User: What is the target, and where does the binder sit on it? The binder is a 64-residue minibinder.

Target: MHNYLIEEVKQMSKEDFIEKIGHVFEDSPWVAEKTYGFVELKGIDQLKELFTSTVFQASEQEQLLLLRAHPDLGAKLEMTEHSVKEQQSVGLNVLSKEEYESFFALNQRYRQRFGFPFIIAVKEHTKESIKEQMQKRVEHSYDKEKEKALKEVCKIAGYRLDQMIKA

Starting binder: ETKLELFRRLMRNRAYRRAFYRMLRRFIFRVRALGGRITPEQFNFEYRDFMITFRLLLEVYRNR

Modelled complex:
């Protein structure tokens, strides 16, 4: 369901842009705040590129706060409405006891190693491929995994924008 | 400015206040999810995670 036309987004005040669009980044309104001020917004793909640029040009502290704002995978009570719908689409809301315990252990191992939760655009995956990615990615170096996590954050935001904005 | 004064000032900021309460709620949930069998090591990990995130919130929002 689309909430806005791209032309409406172009005309938003800074405050409206942060409030209405900025929530595509978990509890991180600073991303939209720093992105606002575009001279000419030609479409949703350019907006995605501007958001990505903001995220990767941000300070390390801003990047870490953005990453730490995300819920653990499968942790329903930690999730925003966006996250709930996304994880339901791949069955993460209906885990067997064994599956839940496996994801819980992997989440704990990942957070212990990197300090931020495991982040993946679940729309591109199955429960099985997500678990494989968790097992693979927990072995990455800190720098490699931080870069991957930031890319996934931006990918998630891009999918959320697709659902909210009609060209 | 003391840490308490900074915190009080930042809690007037809607975005900081929302982020702080979600961070706090997440900490409480994680501790409760471990249940009554939580070890001191598990609790210390969650507490440290909370404090690091809180410090990041303060720093990111200090001049906003």
């Amino acid at each position: 369901m689309h909430n806005y036309l791209i032309e409406e987004v172009k005309q938003m005040s800074k405050e409206d842009f942060i409030e209405k669009i900025g929530h595509v980044f978990e509890d991180s309104p600073w991303v939209a705040e720093k992105t606002y001020g575009f001279v000419e917004l030609k479409g949703i793909d350019q907006l995605k590129e501007l958001f990505t640029s903001t995220v990767f040009q941000a300070s390390e502290q801003e990047q870490l706060l953005l990453l730490r704002a995300h819920p653990d995978l499968g942790a329903k009570l930690e999730m925003t409405e966006h996250s709930v719908k996304e994880q339901q689409s791949v069955g993460l809301n209906v885990l067997s006891k064994e599956e839940y315990e496996s994801f819980f252990a992997l989440n704990q191992r990942y957070r212990q190693r990197f300090g931020f939760p495991f982040i993946i655009a679940v729309k591109e995956h199955t429960k099985e491929s997500i678990k494989e990615q968790m097992q693979k990615r927990v072995e990455h170096s800190y720098d490699k995994e931080k870069e991957k996590a930031l890319k996934e954050v931006c990918k998630i935001a891009g999918y959320r924008l697709d659902q909210m904005i009609k060209a | 400015e003391t840490k308490l004064e900074l915190f009080r000032r930042l809690m007037r900021n809607r975005a900081y206040r929302r982020a702080f309460y979600r961070m706090l709620r997440r900490f409480i949930f994680r501790v409760r999810a471990l249940g009554g069998r939580i070890t001191p090591e598990q609790f210390n990990f969650e507490y440290r995670d909370f404090m690091i995130t809180f410090r990041l919130l303060l720093e990111v929002y200090r001049n906003r």

Advisor: The target is 2-oxo-4-hydroxy-4-carboxy-5-ureidoimidazoline decarboxylase from Alkalihalobacillus. The binder's second helix runs past the target's acidic E19, D27, D72 and E78 and its nonpolar P29, L77 and F104. The third helix meets the target's basic R68 and R111 and a helical patch around L65. All structures and binding effects here are computed estimates, untested by experiment.

User: Should F29W go into the affinity-maturation round?

Advisor: Yes, it is predicted to boost binding. On the second helix, both phenylalanine and tryptophan rest against target loop residues L77 and E78. The larger ring may cover them better, though the unchanged partners leave the reason open. This mutant becomes the current lead.

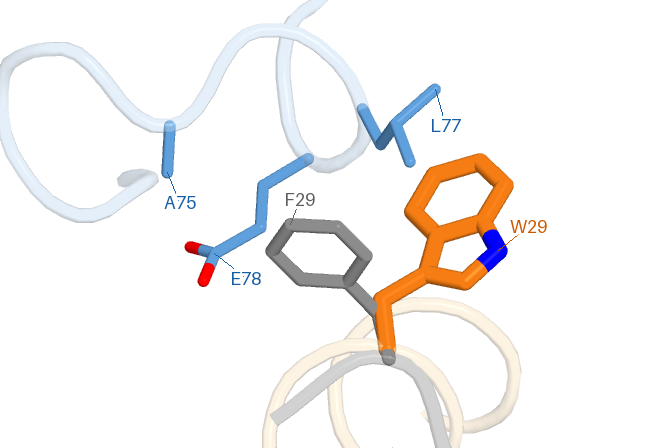
F29W beside target A75, L77 and E78, with the old side chain gray, the new one orange and target residues blue. Throughout, dashed lines are the polar contacts of just the one model drawn; the text goes by what most predictions agree on, which may be fewer bonds.

User: How does F45W affect recognition of the target?

Advisor: Predicted recognition is essentially that of the current lead. Either ring at this third-helix position lies against target R111 and Q112, so the extra bulk finds no new partner. F45 stays.

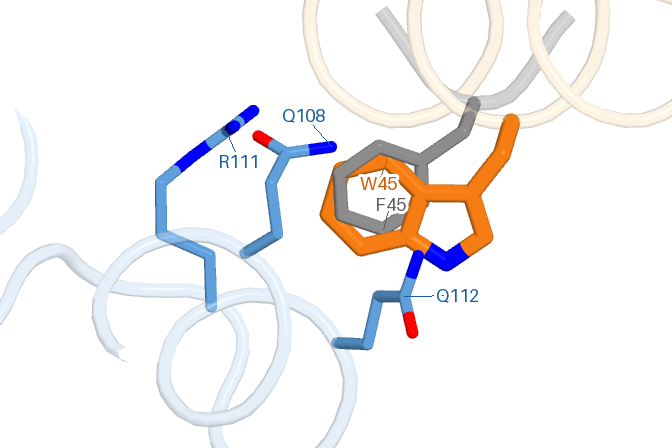
F45W with target Q108, R111 and Q112.

User: What is the expected outcome of A19D relative to the current lead?

Advisor: Binding is predicted to be greatly impaired. The small A19, on the second helix, sits against target D27. Aspartate holds no lasting contact, and binder A33 also loses target F104. Placing one carboxylate beside another probably causes repulsion that shifts the helix, and the lead keeps A19.

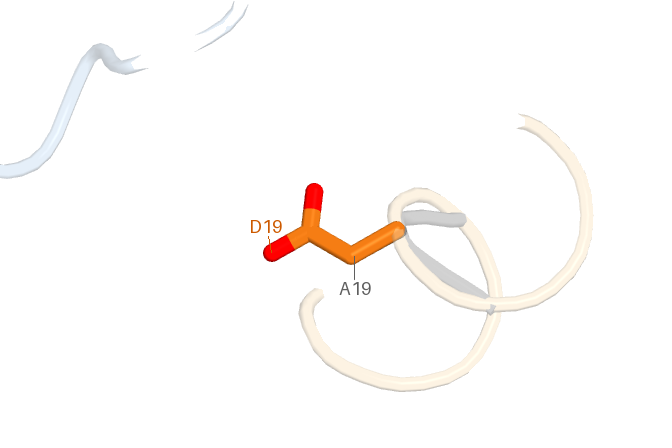
A19D, with the old binder laid onto the new pose and no target residue near enough to draw.

User: Should R30K be avoided?

Advisor: Not necessarily; it is modelled as neutral. Binder R30 forms salt bridges with target D72 and E78 while lying against the like-charged R111. Lysine stays beside R111 but loses both bridges, and binder A33 leaves target F104. Those bridges apparently add little net benefit, but the lead keeps R30.

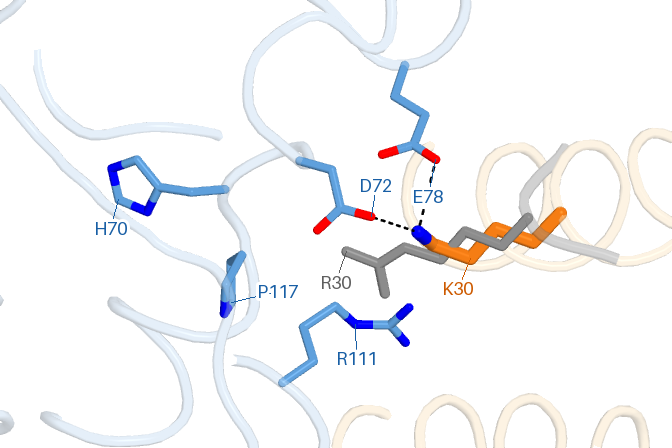
R30K among target H70, D72, E78, R111 and P117.

User: Would E46K tighten or loosen the grip?

Advisor: Neither, by prediction. Binder E46, on the third helix, pairs with target R111, whereas lysine has no steady partner. Packing also disappears between binder R30 and target R111, and between binder A33 and L34 and target F104. The contacts do not explain why these losses are tolerated. E46 remains.

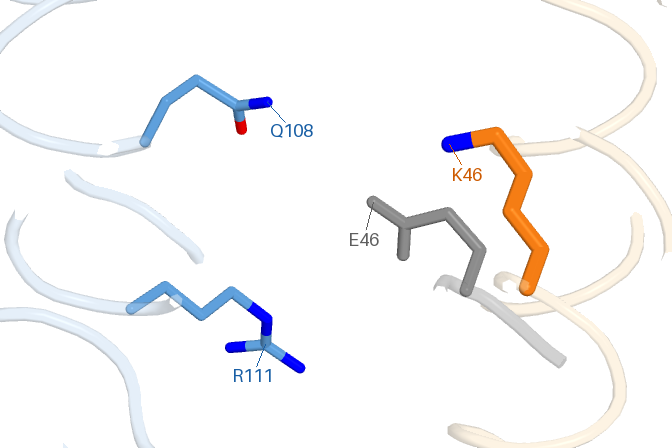
E46K with target Q108 and R111.

User: Were the binder to carry L56A, how would it fare?

Advisor: It is expected to bind on par with the current lead. Binder L56 covers target Q61, L64 and L65, and alanine still reaches Q61 and L65. Binder T53 loses its hydrogen bond to target R68, while binder R22 gains a bridge to target E78 and binder R26 meets target P71, perhaps in compensation. The lead is unchanged.

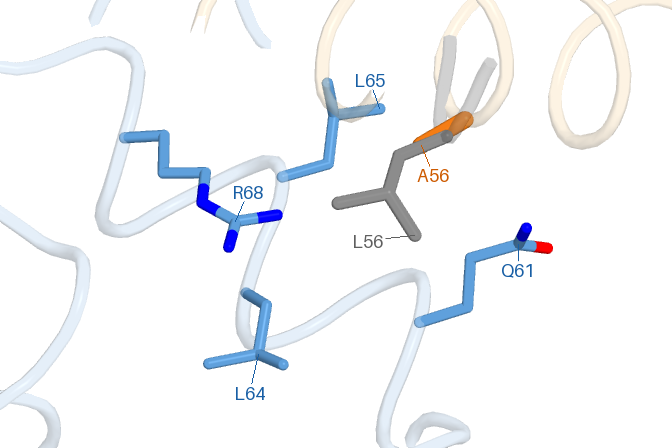
L56A facing target Q61, L64, L65 and R68.

User: Does A19D+R22E belong in the affinity-maturation round?

Advisor: No, it is predicted to undermine binding. Both positions still touch target D27, but now bring negative charge to it, and the salt bridge from binder R22 is gone. Binder R26 picks up target D27 and A69, and binder W29 meets target D72, apparently without offsetting the repulsion. Neither mutation is kept.

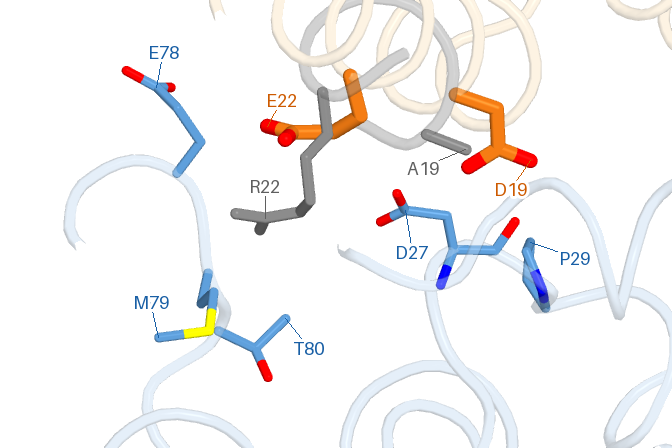
A19D+R22E near target D27, P29, E78, M79 and T80.

User: What does R26E+F45M do to recognition?

Advisor: Predicted recognition suffers badly. Binder R26 pairs with target E78 and hydrogen-bonds to the backbone of A69 and E78. Glutamate gives this up and sits near the like-charged target D27. Methionine loses F45's hold on target R111 and Q112, and binder A33 leaves target F104. Either mutation could be responsible, and both are dropped.

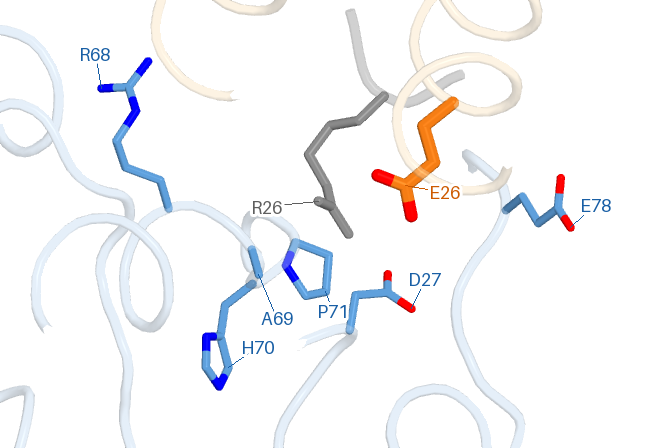
R26E with target D27, R68, A69, H70, P71 and E78.

User: Give the expected outcome of R26D against the current lead.

Advisor: Predicted binding is comparable. Aspartate only grazes target L77, giving up arginine's salt bridge and backbone hydrogen bonds. R26 stays, but looks dispensable. The previous mutant's drop may therefore stem from F45M, from the longer glutamate approaching target D27, or from the combination.

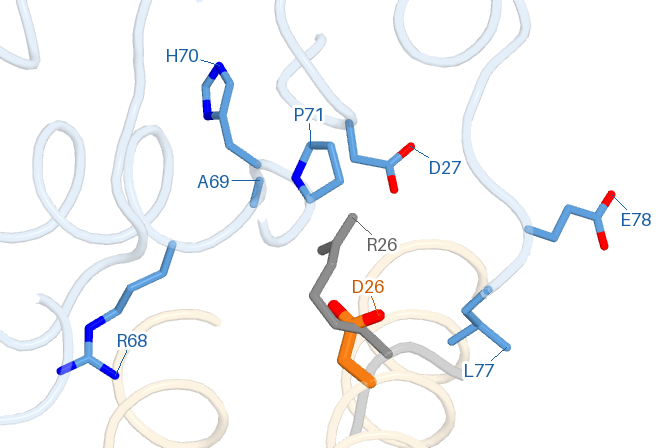
R26D with target D27, R68, A69, H70, P71, L77 and E78.

User: Is A15F+D49S one to avoid?

Advisor: No, it boosts predicted binding. On the second helix, A15 only brushes target P29, whereas phenylalanine lies across E15, I18, E19 and P29. Neighboring binder R14 gains salt bridges to target E15 and E19. On the third helix, serine trades D49's bridges with target R68 and R111 for a backbone hydrogen bond with R68 and a hydrogen bond to R111.

The ring plausibly helps by covering surface that alanine cannot reach, but neither mutation is seen alone, so the credit goes to the pair. Both join F29W in the current lead.

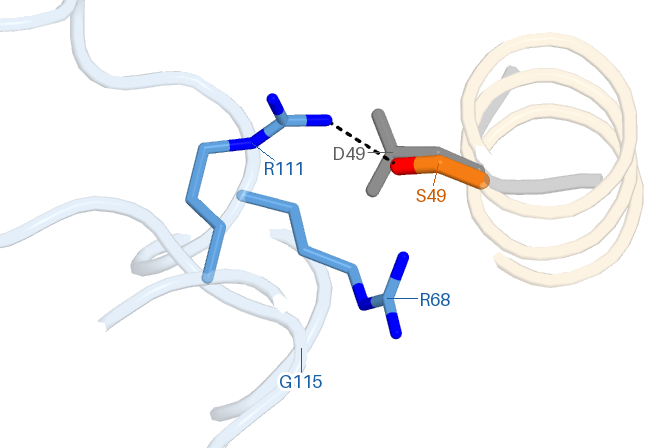
D49S beside target R68, R111 and G115.

User: Does W29R+T53D tighten the hold or loosen it?

Advisor: Neither is expected. In the current lead, W29 rests on target K76 and L77 and hydrogen-bonds to the K76 backbone. Arginine instead bonds to the L77 backbone and lies along L77 and E78. Binder T53's hydrogen bond to target R68 becomes a salt bridge, and binder R26 and S49 add hydrogen bonds to R68. These look like even trades, and the lead stands.

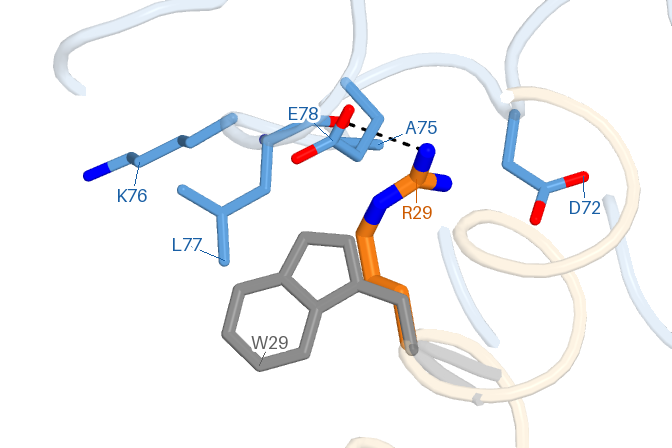
W29R with target D72, A75, K76, L77 and E78.

User: How would a binder carrying W29G+N44R fare?

Advisor: About as well as the current lead, by prediction. Glycine loses target K76 and scarcely reaches L77, while binder position 44 has no steady partner before or after. Binder R26 gains a hydrogen bond to the target E78 backbone, which may compensate. Tryptophan thus seems inessential in this setting, though neither mutation is adopted.

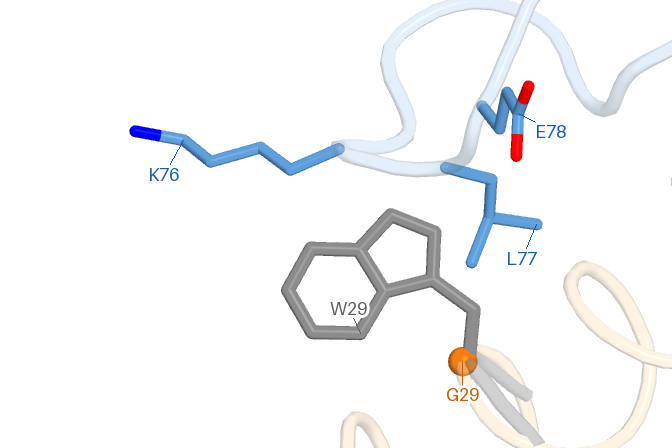
W29G beside target K76, L77 and E78.

User: Should R14K+L57F be included in affinity maturation?

Advisor: It is optional; computed binding seems unaffected. Lysine preserves the bridges to target E15 and E19, while phenylalanine makes less contact with target L65 than leucine does. Binder Y61 gains target P29 and W30, taking over from binder Y16 in hydrogen-bonding to the W30 backbone. The lead stays as it is.

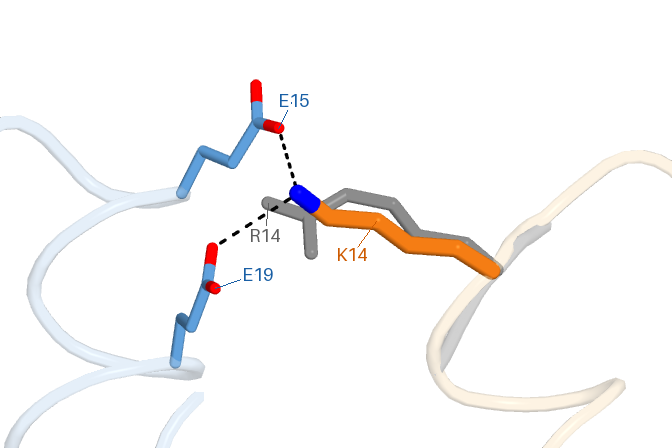
R14K, from the double mutant, with target E15 and E19.

User: And how does R14K alone affect recognition?

Advisor: Modelled recognition looks much the same. Lysine lacks arginine's packing against target E15 but still pairs with both E15 and E19, suggesting that either positive side chain suits this acidic spot. R14 is retained.

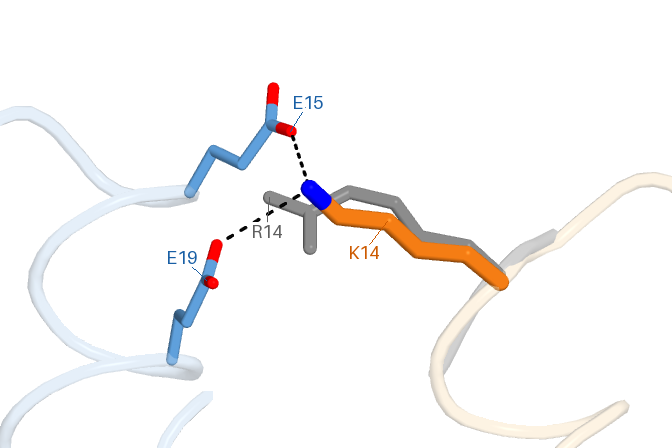
R14K alone with target E15 and E19.

User: What binding outcome is expected for L34F?

Advisor: It is predicted to be comparable to the current lead. Both nonpolar side chains reach from the second helix to target F104, and binder W29 loses its hydrogen bond to the target K76 backbone. An aromatic ring offers no evident advantage here, so L34 stays.

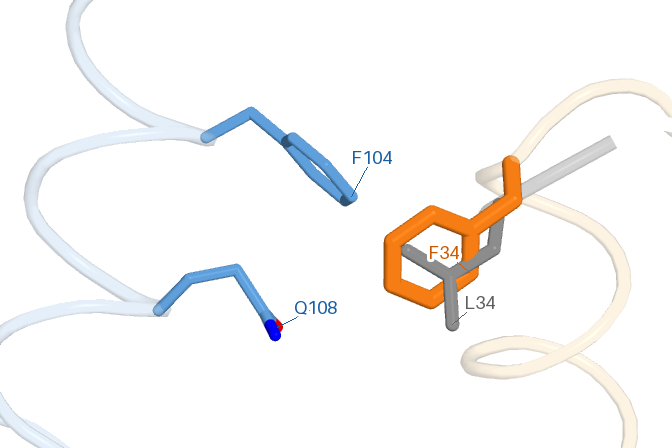
L34F with target F104 and Q108.

User: Should A33G+E59I be avoided?

Advisor: Not necessarily; the prediction is neutral. Glycine removes the methyl group that touches target F104, while isoleucine lies against target Q61 just as glutamate does. Hydrogen bonds from binder W29 to target K76 and from binder S49 to target R111 lapse, apparently at little cost. Neither mutation is carried forward.

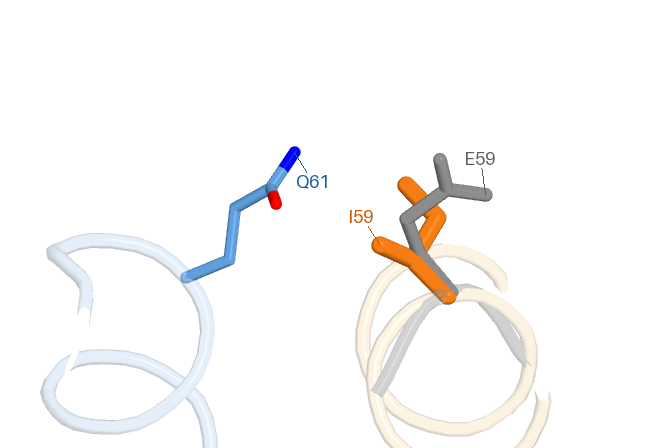
E59I beside target Q61.

User: Would A33W+L56T make the grip tighter or looser?

Advisor: Much looser, by prediction. Tryptophan meets target Y100 in place of alanine's partner F104, and threonine keeps target Q61 and L65 but loses L64. Binder Y16 and W29 lose their hydrogen bonds to the target backbone, and target E78 switches from binder R25 to R26 and R30.

Since alanine is tolerated at binder position 56, the bulky W33 may be displacing the second helix, although a cost from the polar, branched threonine cannot be excluded. The mutant is set aside.

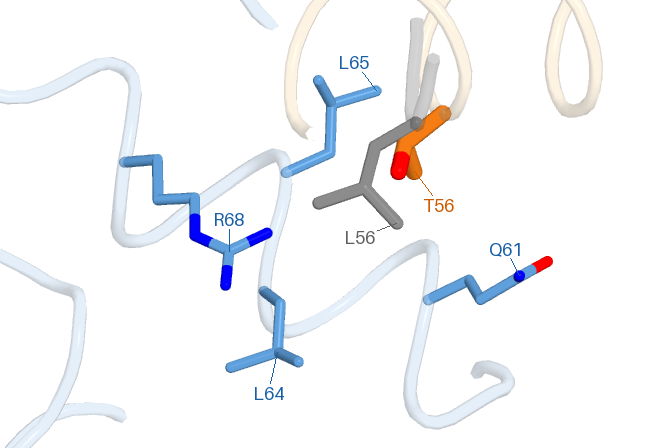
L56T facing target Q61, L64, L65 and R68.

User: Which design is best overall?

Advisor: The one carrying A15F+F29W+D49S, which is predicted to bind far better than the start and has a confidently modelled interface.

Final binder: ETKLELFRRLMRNRFYRRAFYRMLRRFIWRVRALGGRITPEQFNFEYRSFMITFRLLLEVYRNR

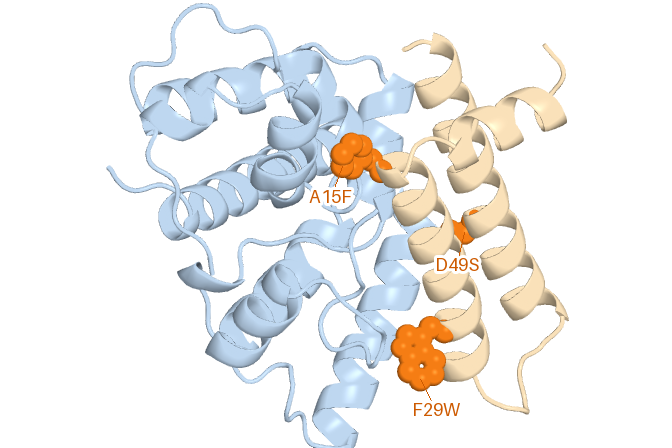
The final complex, with the target pale blue, the binder pale orange and the side chains of A15F+F29W+D49S as orange spheres.

User: What does this target want from a binder?

Advisor: The predictions favor a second helix with aromatic and basic side chains. Binder F15, favored together with S49, covers the patch around target I18 and P29. W29 improves on phenylalanine against the target's L77 loop, though later double mutants do without it. Arginine or lysine at binder position 14 suits target E15 and E19, and a small A19 with positive R18 and R22 suits target D27.

On the third helix, the lead offers polar S49 and T53 to target R68, aromatic F45 to target R111 and Q112, and nonpolar L56, L57 and V60 to the patch around target L65. Some attractive-looking contacts, including the salt bridges of binder R26, R30 and E46, can individually go with little predicted effect.

The clearest thing the predictions disfavor is negative charge facing target D27, especially at binder position 19. They also weigh heavily against R26E+F45M and A33W+L56T, which suggests, without isolating either cause, keeping binder position 45 aromatic and position 33 small.